# Mutating a nanobody against a Streptococcus sanguinis NTP pyrophosphohydrolase

Target sequence: MTVKLISHTLIEKEGKYLLIKRSKIKRGLPNVYPSYWDIPGGSVEENELPREAALREAMEEVNQKILIDKIIHEDSQFDASKDTVFTRLVYAGRITEQRDIILVP

Starting nanobody, numbered sequentially along the chain: QVQLQESGGGLVQPGGSLRLSCAASGSVSSILVMGWYRQVPGKERELVATILNNGNTHFADSARGRFTISRGNAKNTVYLQMNNLKPEDTAVYYCWSLSLRRFVEETWGQGTQVTVSS

The two are predicted to dock like this:
Amino acid sequence: MTVKLISHTLIEKEGKYLLIKRSKIKRGLPNVYPSYWDIPGGSVEENELPREAALREAMEEVNQKILIDKIIHEDSQFDASKDTVFTRLVYAGRITEQRDIILVP
Amino acid sequence: QVQLQESGGGLVQPGGSLRLSCAASGSVSSILVMGWYRQVPGKERELVATILNNGNTHFADSARGRFTISRGNAKNTVYLQMNNLKPEDTAVYYCWSLSLRRFVEETWGQGTQVTVSS
């Protein structure tokens, strides 16, 4: 059984929260499932701290430099198909520099 | 699922006060942020105030200094105290939340009318 960390940041600007629209696109085929809204974030990589992952994902997914505050939420779920416990860490964050928002498909 | 129920709207004279309440039910442990938006007919909903589950707050410029937002103990109830009300505060006020279950879920209340009039 494996434990993996997922880091997210709930990014606020002027009372609005930056969300990303994700889709499940299989290799070369259209996504047959509906898109869904999510908070910027992703897996904490090897040799990476959870806060570092949150910063990296904000830049990669939405092209934003952020200042991270404290954790506002955590949860865990077991995925039997992967024999893995996924633990989500959600930080509060805010934009430190104005940049164009880029959503990665 | 999260459900939101507002109360406390009504008619008040300029300079008066109202306190709005929003009770959340359902999957309340998944809520990340709650708040209030308002809408004047023909315009888009606009932010009034938000409160994160860690207690951090944010206010729109129009509300800063006159309104406060707070959370009740354990009940996932959020209050908007509105003081020194002006005719331009007249709107339908909606409770709003973001929660994180499998995905992000946005929830709106049904709305409560606030009318500020002589």
């Amino acid at each position: 059984m494996t434990v993996k960390l997922i880091s997210h940041t709930l990014i606020e600007k002027e009372g609005k929260y930056l969300l990303i629209k994700r889709s499940k696109i299989k290799r070369g085929l259209p996504n047959v499932y509906p898109s869904y809204w999510d908070i910027p974030g992703g897996s904490v990589e090897e040799n990476e701290l959870p806060r570092e992952a949150a910063l990296r994902e904000a830049m990669e997914e939405v092209n934003q430099k952020i200042l991270i505050d404290k954790i506002i939420h955590e949860d865990s779920q077991f995925d039997a198909s992967k024999d893995t416990v996924f633990t989500r860490l959600v930080y509060a964050g805010r934009i430190t520099e104005q940049r164009d928002i880029i959503l990665v498909p | 699922q999260v459900q939101l129920q507002e109360s406390g709207g009504g008619l008040v004279q300029p300079g008066g006060s109202l306190r709005l309440s929003c009770a959340a039910s359902g999957s309340v442990s998944s809520i990340l942020v709650m708040g209030w938006y308002r809408q004047v007919p023909g315009k888009e909903r606009e932010l009034v105030a938000t409160i994160l589950n860690n207690g951090n707050t944010h206010f729109a410029d129009s509300a800063r200094g006159r309104f406060t937002i707070s959370r009740g103990n354990a009940k996932n109830t959020v209050y908007l105290q509105m003081n020194n009300l002006k005719p331009e505060d007249t709107a339908v006020y909606y409770c709003w939340s973001l929660s994180l279950r499998r995905f992000v879920e946005e929830t709106w209340g049904q709305g409560t009318q606030v009318t500020v009039s002589s």

All structures and binding effects here come from computation, not from measurement.

## N53M

Q: With the starting nanobody as the reference, does N53M help, hurt or leave binding alone?

A: It is predicted to be neutral. In the binder's CDR2, N53 rests against target I72 and hydrogen-bonds to its backbone. Methionine cannot make that bond and only grazes I72. Elsewhere, binder V33 reaches target L10, while binder L100 and V104 lose target I39. The hydrogen bond seems dispensable, and the reference stays.

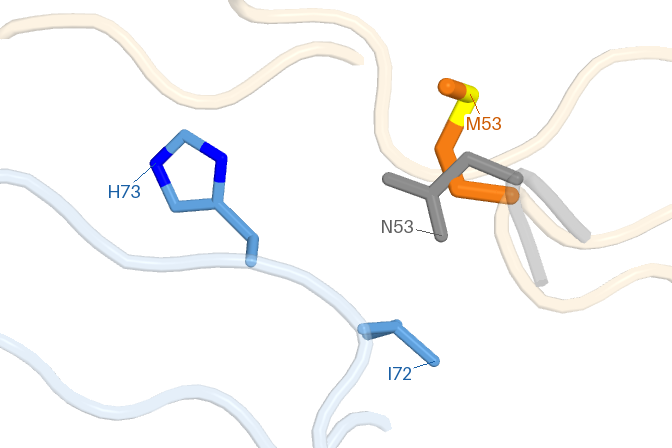
N53M near target I72 and H73, with the old side chain in gray, the new one in orange and target residues in blue. Only one of the repeated predictions is pictured each time, with dashes for its possible hydrogen bonds; the text follows the consensus of the predictions, so the two can differ.

## N53D, L98Y and F103L

Q: Imagine a variant that differs from the reference only by N53D, L98Y and F103L. How would its affinity compare?

A: Its predicted affinity is far lower. In the reference, binder N53 meets target I72, and the CDR3 residues L98 and F103 lie against target Y17 and Y36, respectively. The variant cannot be placed reliably on the target, so its contacts are unknown. The added charge or the bulkier tyrosine could be responsible, but no mutation can be singled out. All three are dropped.

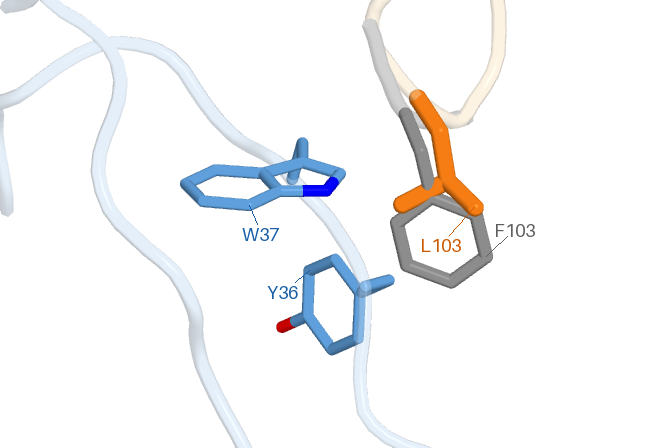
F103L beside target Y36 and W37.

## L32P

Q: How would you describe the impact of L32P on binding?

A: Negative, according to the prediction. L32, in the binder's CDR1, touches target L10 and H73, whereas proline reaches only L10. Binder S30 and L100 pick up H73, and binder H58 bonds to the backbone of target E14. However, binder T50 loses its hydrogen bond to target Y17, and L100 leaves target R88. The shorter, more rigid proline probably fills this spot less well, and leucine stays.

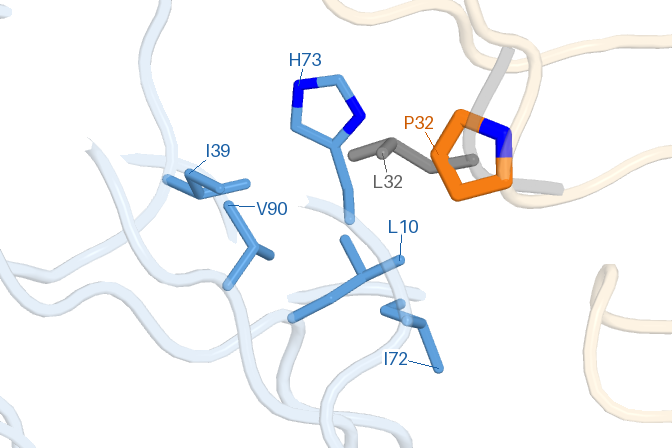
L32P among target L10, I72 and H73.

## F103N

Q: What is the effect of F103N on affinity for the target?

A: No discernible effect is predicted. The small, polar asparagine still lies against target Y36, as the phenylalanine in the binder's CDR3 does. Binder V33 gains target L10, and binder L100 loses target I39. An aromatic ring appears unnecessary here, but the reference is unchanged.

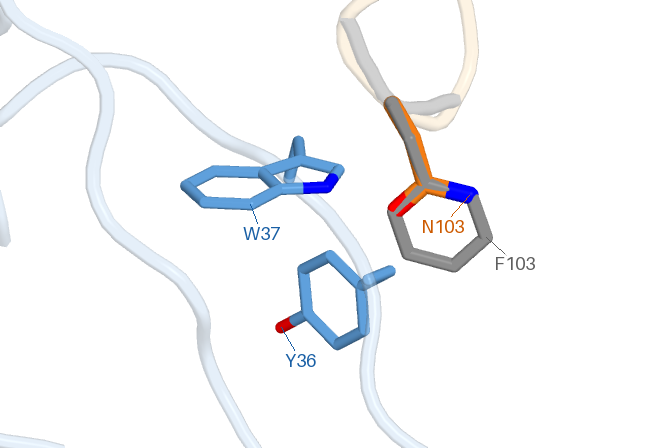
F103N next to target Y36 and W37.

## N53S

Q: In which direction does N53S shift affinity?

A: Neither; predicted affinity is about the same. Serine keeps the binder's hydrogen bond to the backbone of target I72 but gives up asparagine's packing against that residue. The surrounding contacts shift just as they do with methionine. Since two such different side chains are tolerated, position 53 probably contributes little. N53 remains.

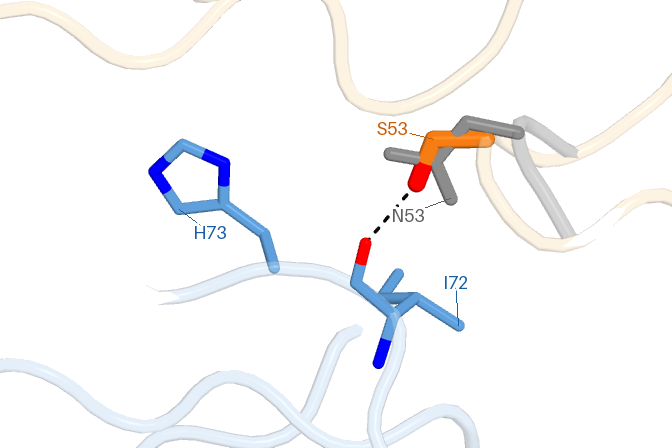
N53S alongside target I72 and H73.

## L32Y, R101S and F103L

Q: How would you characterise the binding outcome of L32Y, R101S and F103L together?

A: Predicted binding is severely impaired. In the reference, binder L32 contacts target L10 and H73, the backbone of binder R101 bonds to target R88, and binder F103 meets target Y36. No trustworthy arrangement of the new complex emerges. Tyrosine may be too large for the leucine's place, although the other mutations could equally contribute. None is kept.

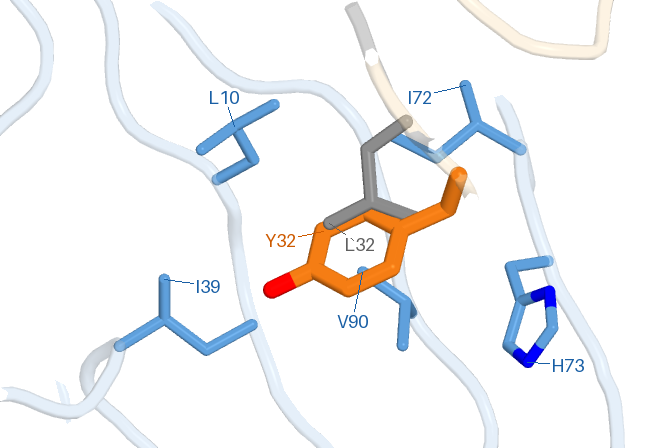
L32Y with target L10, I72 and H73 around it.

## L32R

Q: Does L32R help, hurt or make no difference?

A: It is predicted to hurt badly. Binder L32 offers a compact hydrocarbon surface to target L10 and H73, and with arginine there, the binder has no dependable modelled position. A long, charged side chain likely suits this partly hydrophobic patch poorly. Taken with the proline result, this suggests that both shape and nonpolar character matter. The mutation is discarded.

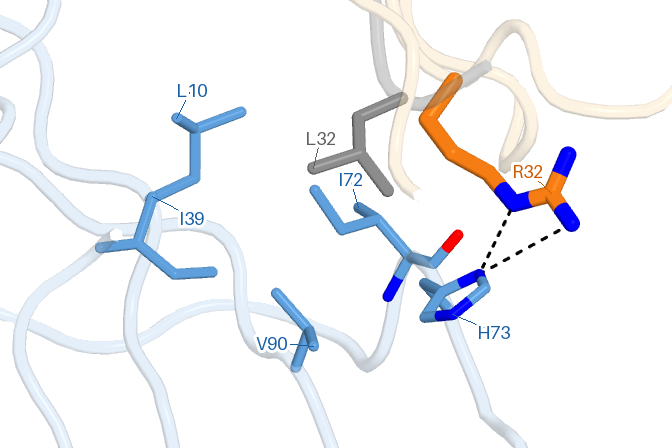
L32R in the neighbourhood of target L10, I72 and H73.

## H58Y

Q: Suppose the only change from the reference is H58Y. How would affinity compare?

A: It is predicted to be higher. H58, in the binder's CDR2, lies over the target loop residues E14 and G15 and hydrogen-bonds to the G15 backbone. Tyrosine keeps both packing contacts without that bond. Glycine leaves the backbone exposed, and a larger flat ring may cover it better, though no new contact accounts for the gain. This variant becomes the reference.

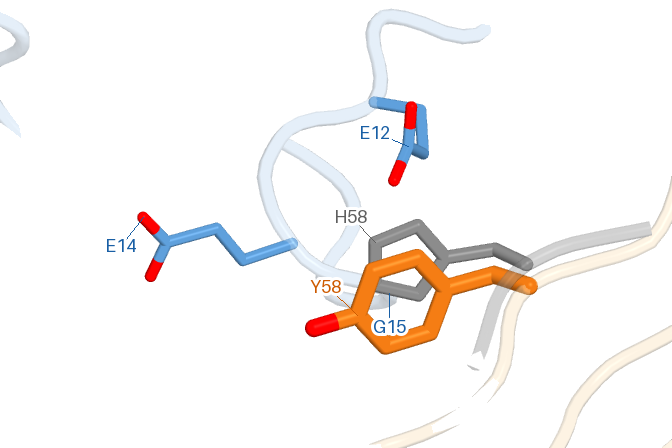
H58Y by target E12, E14 and G15.

## N54V

Q: What impact does N54V have on binding?

A: Most likely a positive one, as modelled. N54, also in the binder's CDR2, touches target I72, while valine touches both I72 and K70. Its branched hydrocarbon plausibly suits the isoleucine and the nonpolar stem of the lysine better than an amide does.

Binder N56 also gains a hydrogen bond to target K70, and the backbone of binder R102 gains one to target R88. Binder T50 loses its bond to target Y17, and binder N53 stops packing against I72. The reference now carries H58Y and N54V.

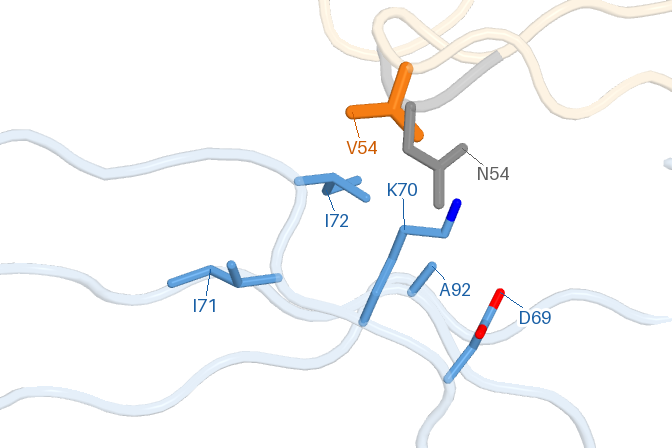
N54V near target D69, K70 and I72.

## T50I

Q: How would you evaluate the effect of T50I on affinity?

A: Predicted affinity decreases sharply. T50, in the binder's CDR2, now only brushes target G15 and Y17. Isoleucine settles against Y17, but binder L52 loses its contact with that ring. The extra bulk may crowd a site already served by several binder side chains, although this exchange hardly explains so large a drop. Threonine is retained.

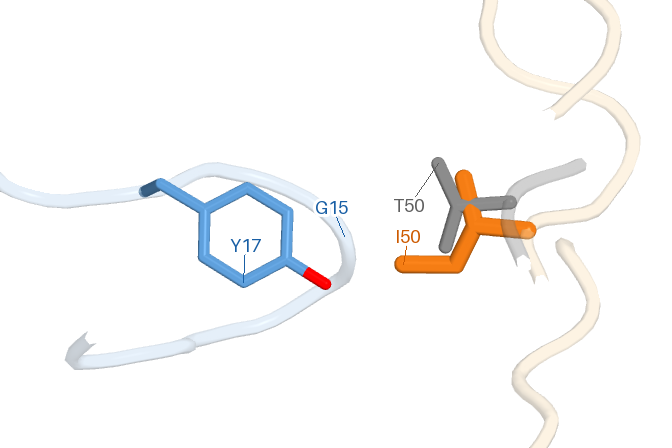
T50I beside target G15 and Y17.

## F103G

Q: Which way does F103G move affinity for the target?

A: Neither way, in the prediction. Removing the binder's ring ends its packing against target Y36, leaving only faint contact with target Y36, W37 and D38. Binder L98 shifts from target Y17 to L19. As with asparagine, the result suggests that the phenylalanine adds little. The reference keeps F103.

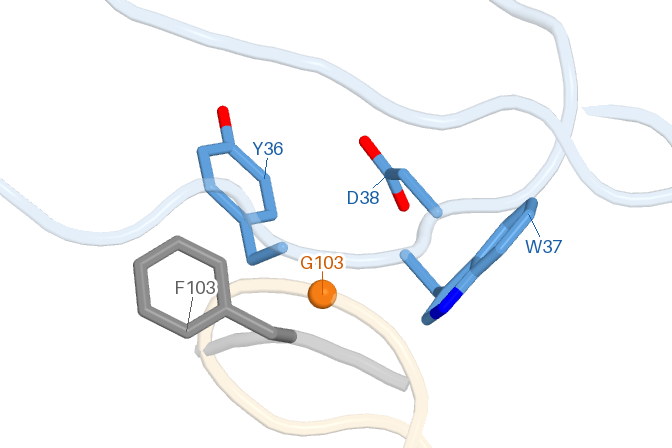
F103G close to target Y36, W37 and D38.

## L100F, R102M and V104I

Q: What is the binding outcome of combining L100F, R102M and V104I?

A: Predicted binding is essentially unchanged. All three sit in the binder's CDR3. L100 touches target I39 and R88; phenylalanine extends this to target H8 and V90 and adds a backbone hydrogen bond to R88. M102 meets target Y33 but lacks the backbone bond that R102 makes to R88. Like valine, I104 contacts target L19, W37, D38 and I39 and pairs its backbone with that of W37. Binder L52 loses target Y17. Gains and losses may cancel, and the variant is not adopted.

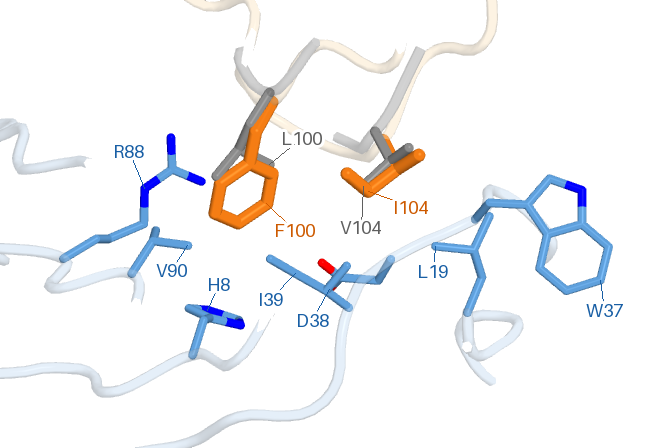
L100F and V104I among target H8, L19, W37, I39, R88 and V90.

## L100F, F103G and V104I

Q: Taken together, do L100F, F103G and V104I help, hurt or leave binding alone?

A: They are predicted to help. Binder F100 again adds target H8 and V90 to leucine's contacts with I39 and R88. Binder G103 only skims target Y36, where phenylalanine lay against it. Binder I104 loses valine's packing against target W37 but preserves the backbone bond to it, along with contacts to target L19, D38 and I39.

F103G is neutral alone, and the other two are neutral alongside R102M. Larger nonpolar side chains may fill the site better when R102 is kept or glycine loosens the loop, but the credit belongs to the combination. All three enter the reference.

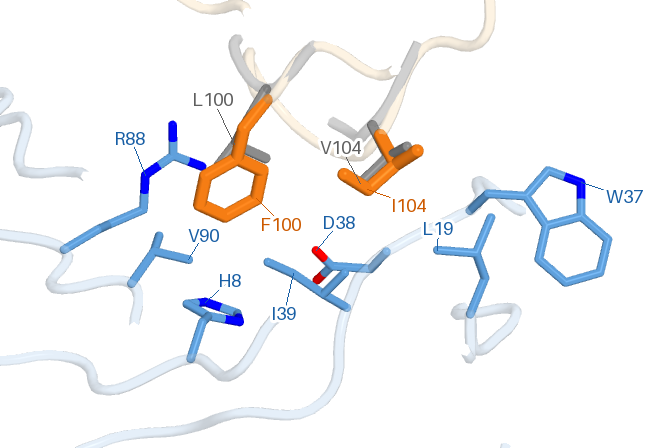
L100F and V104I with target H8, L19, D38, I39, R88 and V90.

## L98V

Q: Picture the reference with L98V as its only change. How would its affinity compare?

A: Lower affinity is expected. L98, in the binder's CDR3, leans on the ring of target Y17, whereas valine makes no lasting contact with the target. Both are hydrophobic, so the likely problem is reach, valine being one carbon shorter. Leucine stays.

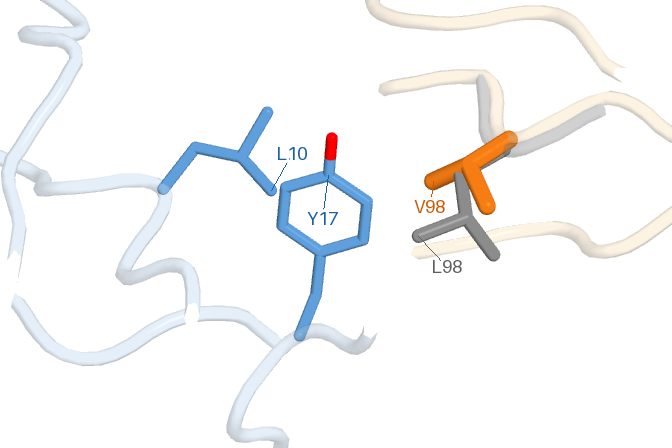
L98V near target L10 and Y17.

## F100Y, R102K and I104L

Q: How would you describe the combined impact of F100Y, R102K and I104L?

A: Strongly negative, by prediction. Binder Y100 contacts and hydrogen-bonds to target D38 and keeps I39 and R88, but loses phenylalanine's contacts with H8 and V90. Binder R102 bonds through its backbone to target R88, despite lying near the like-charged target K24; lysine has no stable contact. Binder L104 keeps isoleucine's neighbours and also touches target W37, but loses the backbone bond to it.

Binder L32 gains target I72, while the bonds from binder N56 to target K70 and from binder R101 to R88 disappear. These conservative-looking mutations seem to unseat CDR3 together, and none can be blamed alone. The reference stands.

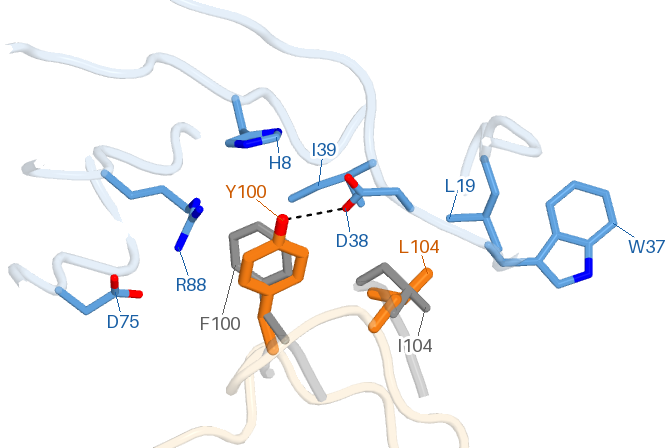
F100Y and I104L amid target H8, L19, W37, D38, I39 and R88.

## I104H

Q: What effect does I104H have on affinity?

A: A large decrease is predicted. Binder H104 retains target L19 and the backbone pairing with target W37, and it adds packing and a further hydrogen bond to W37. Yet it loses isoleucine's contacts with target D38 and I39. Binder T50 regains its bond to target Y17, but binder N56, L98 and R102 lose target K70, Y17 and R88, respectively. A flat, polar ring probably fits between target L19 and I39 less well than a branched hydrocarbon. I104 is kept.

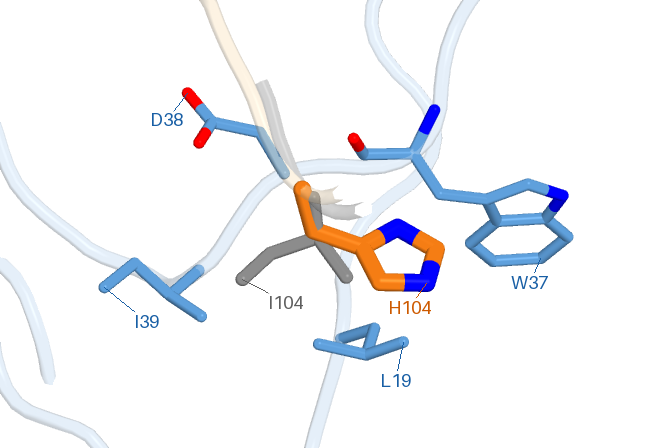
I104H among target L19, W37, D38 and I39.

## What the predictions favor

The best design carries N54V, H58Y, L100F, F103G and V104I. It is predicted to bind far better than the starting nanobody, with a confidently modelled interface.

Final sequence: QVQLQESGGGLVQPGGSLRLSCAASGSVSSILVMGWYRQVPGKERELVATILNVGNTYFADSARGRFTISRGNAKNTVYLQMNNLKPEDTAVYYCWSLSFRRGIEETWGQGTQVTVSS

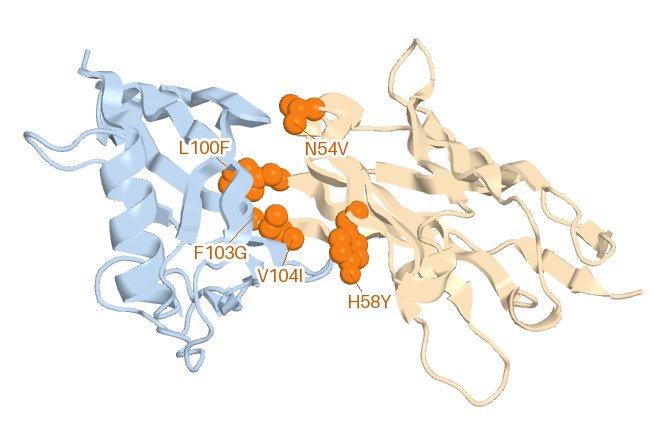
The whole final complex, with the target in pale blue, the binder in pale orange and side chains that differ from the start as orange spheres.

In CDR3, the predictions favor a branched nonpolar residue at binder position 104, against target L19 and I39, and backbone hydrogen bonds to target W37 and R88. Phenylalanine at binder 100 reaches target H8 and V90, though its benefit appears only together with G103 and I104. Binder 98 needs leucine's reach to join binder V33, L52 and W96 around target Y17.

In the other loops, they favor leucine at binder 32 against target L10 and H73, valine at 54 against target K70 and I72, and tyrosine at 58 over target E14 and G15. Binder N56 supplies hydrogen bonds to target D69 and K70. Binder positions 53 and 103 tolerate quite different single substitutions.

The mutations to avoid in the binder are proline or arginine at 32, isoleucine at 50, valine at 98 and histidine at 104. Overall, the predictions favor well-fitted nonpolar and aromatic surfaces, held by backbone bonds, over extra side-chain hydrogen bonds that come at the cost of packing.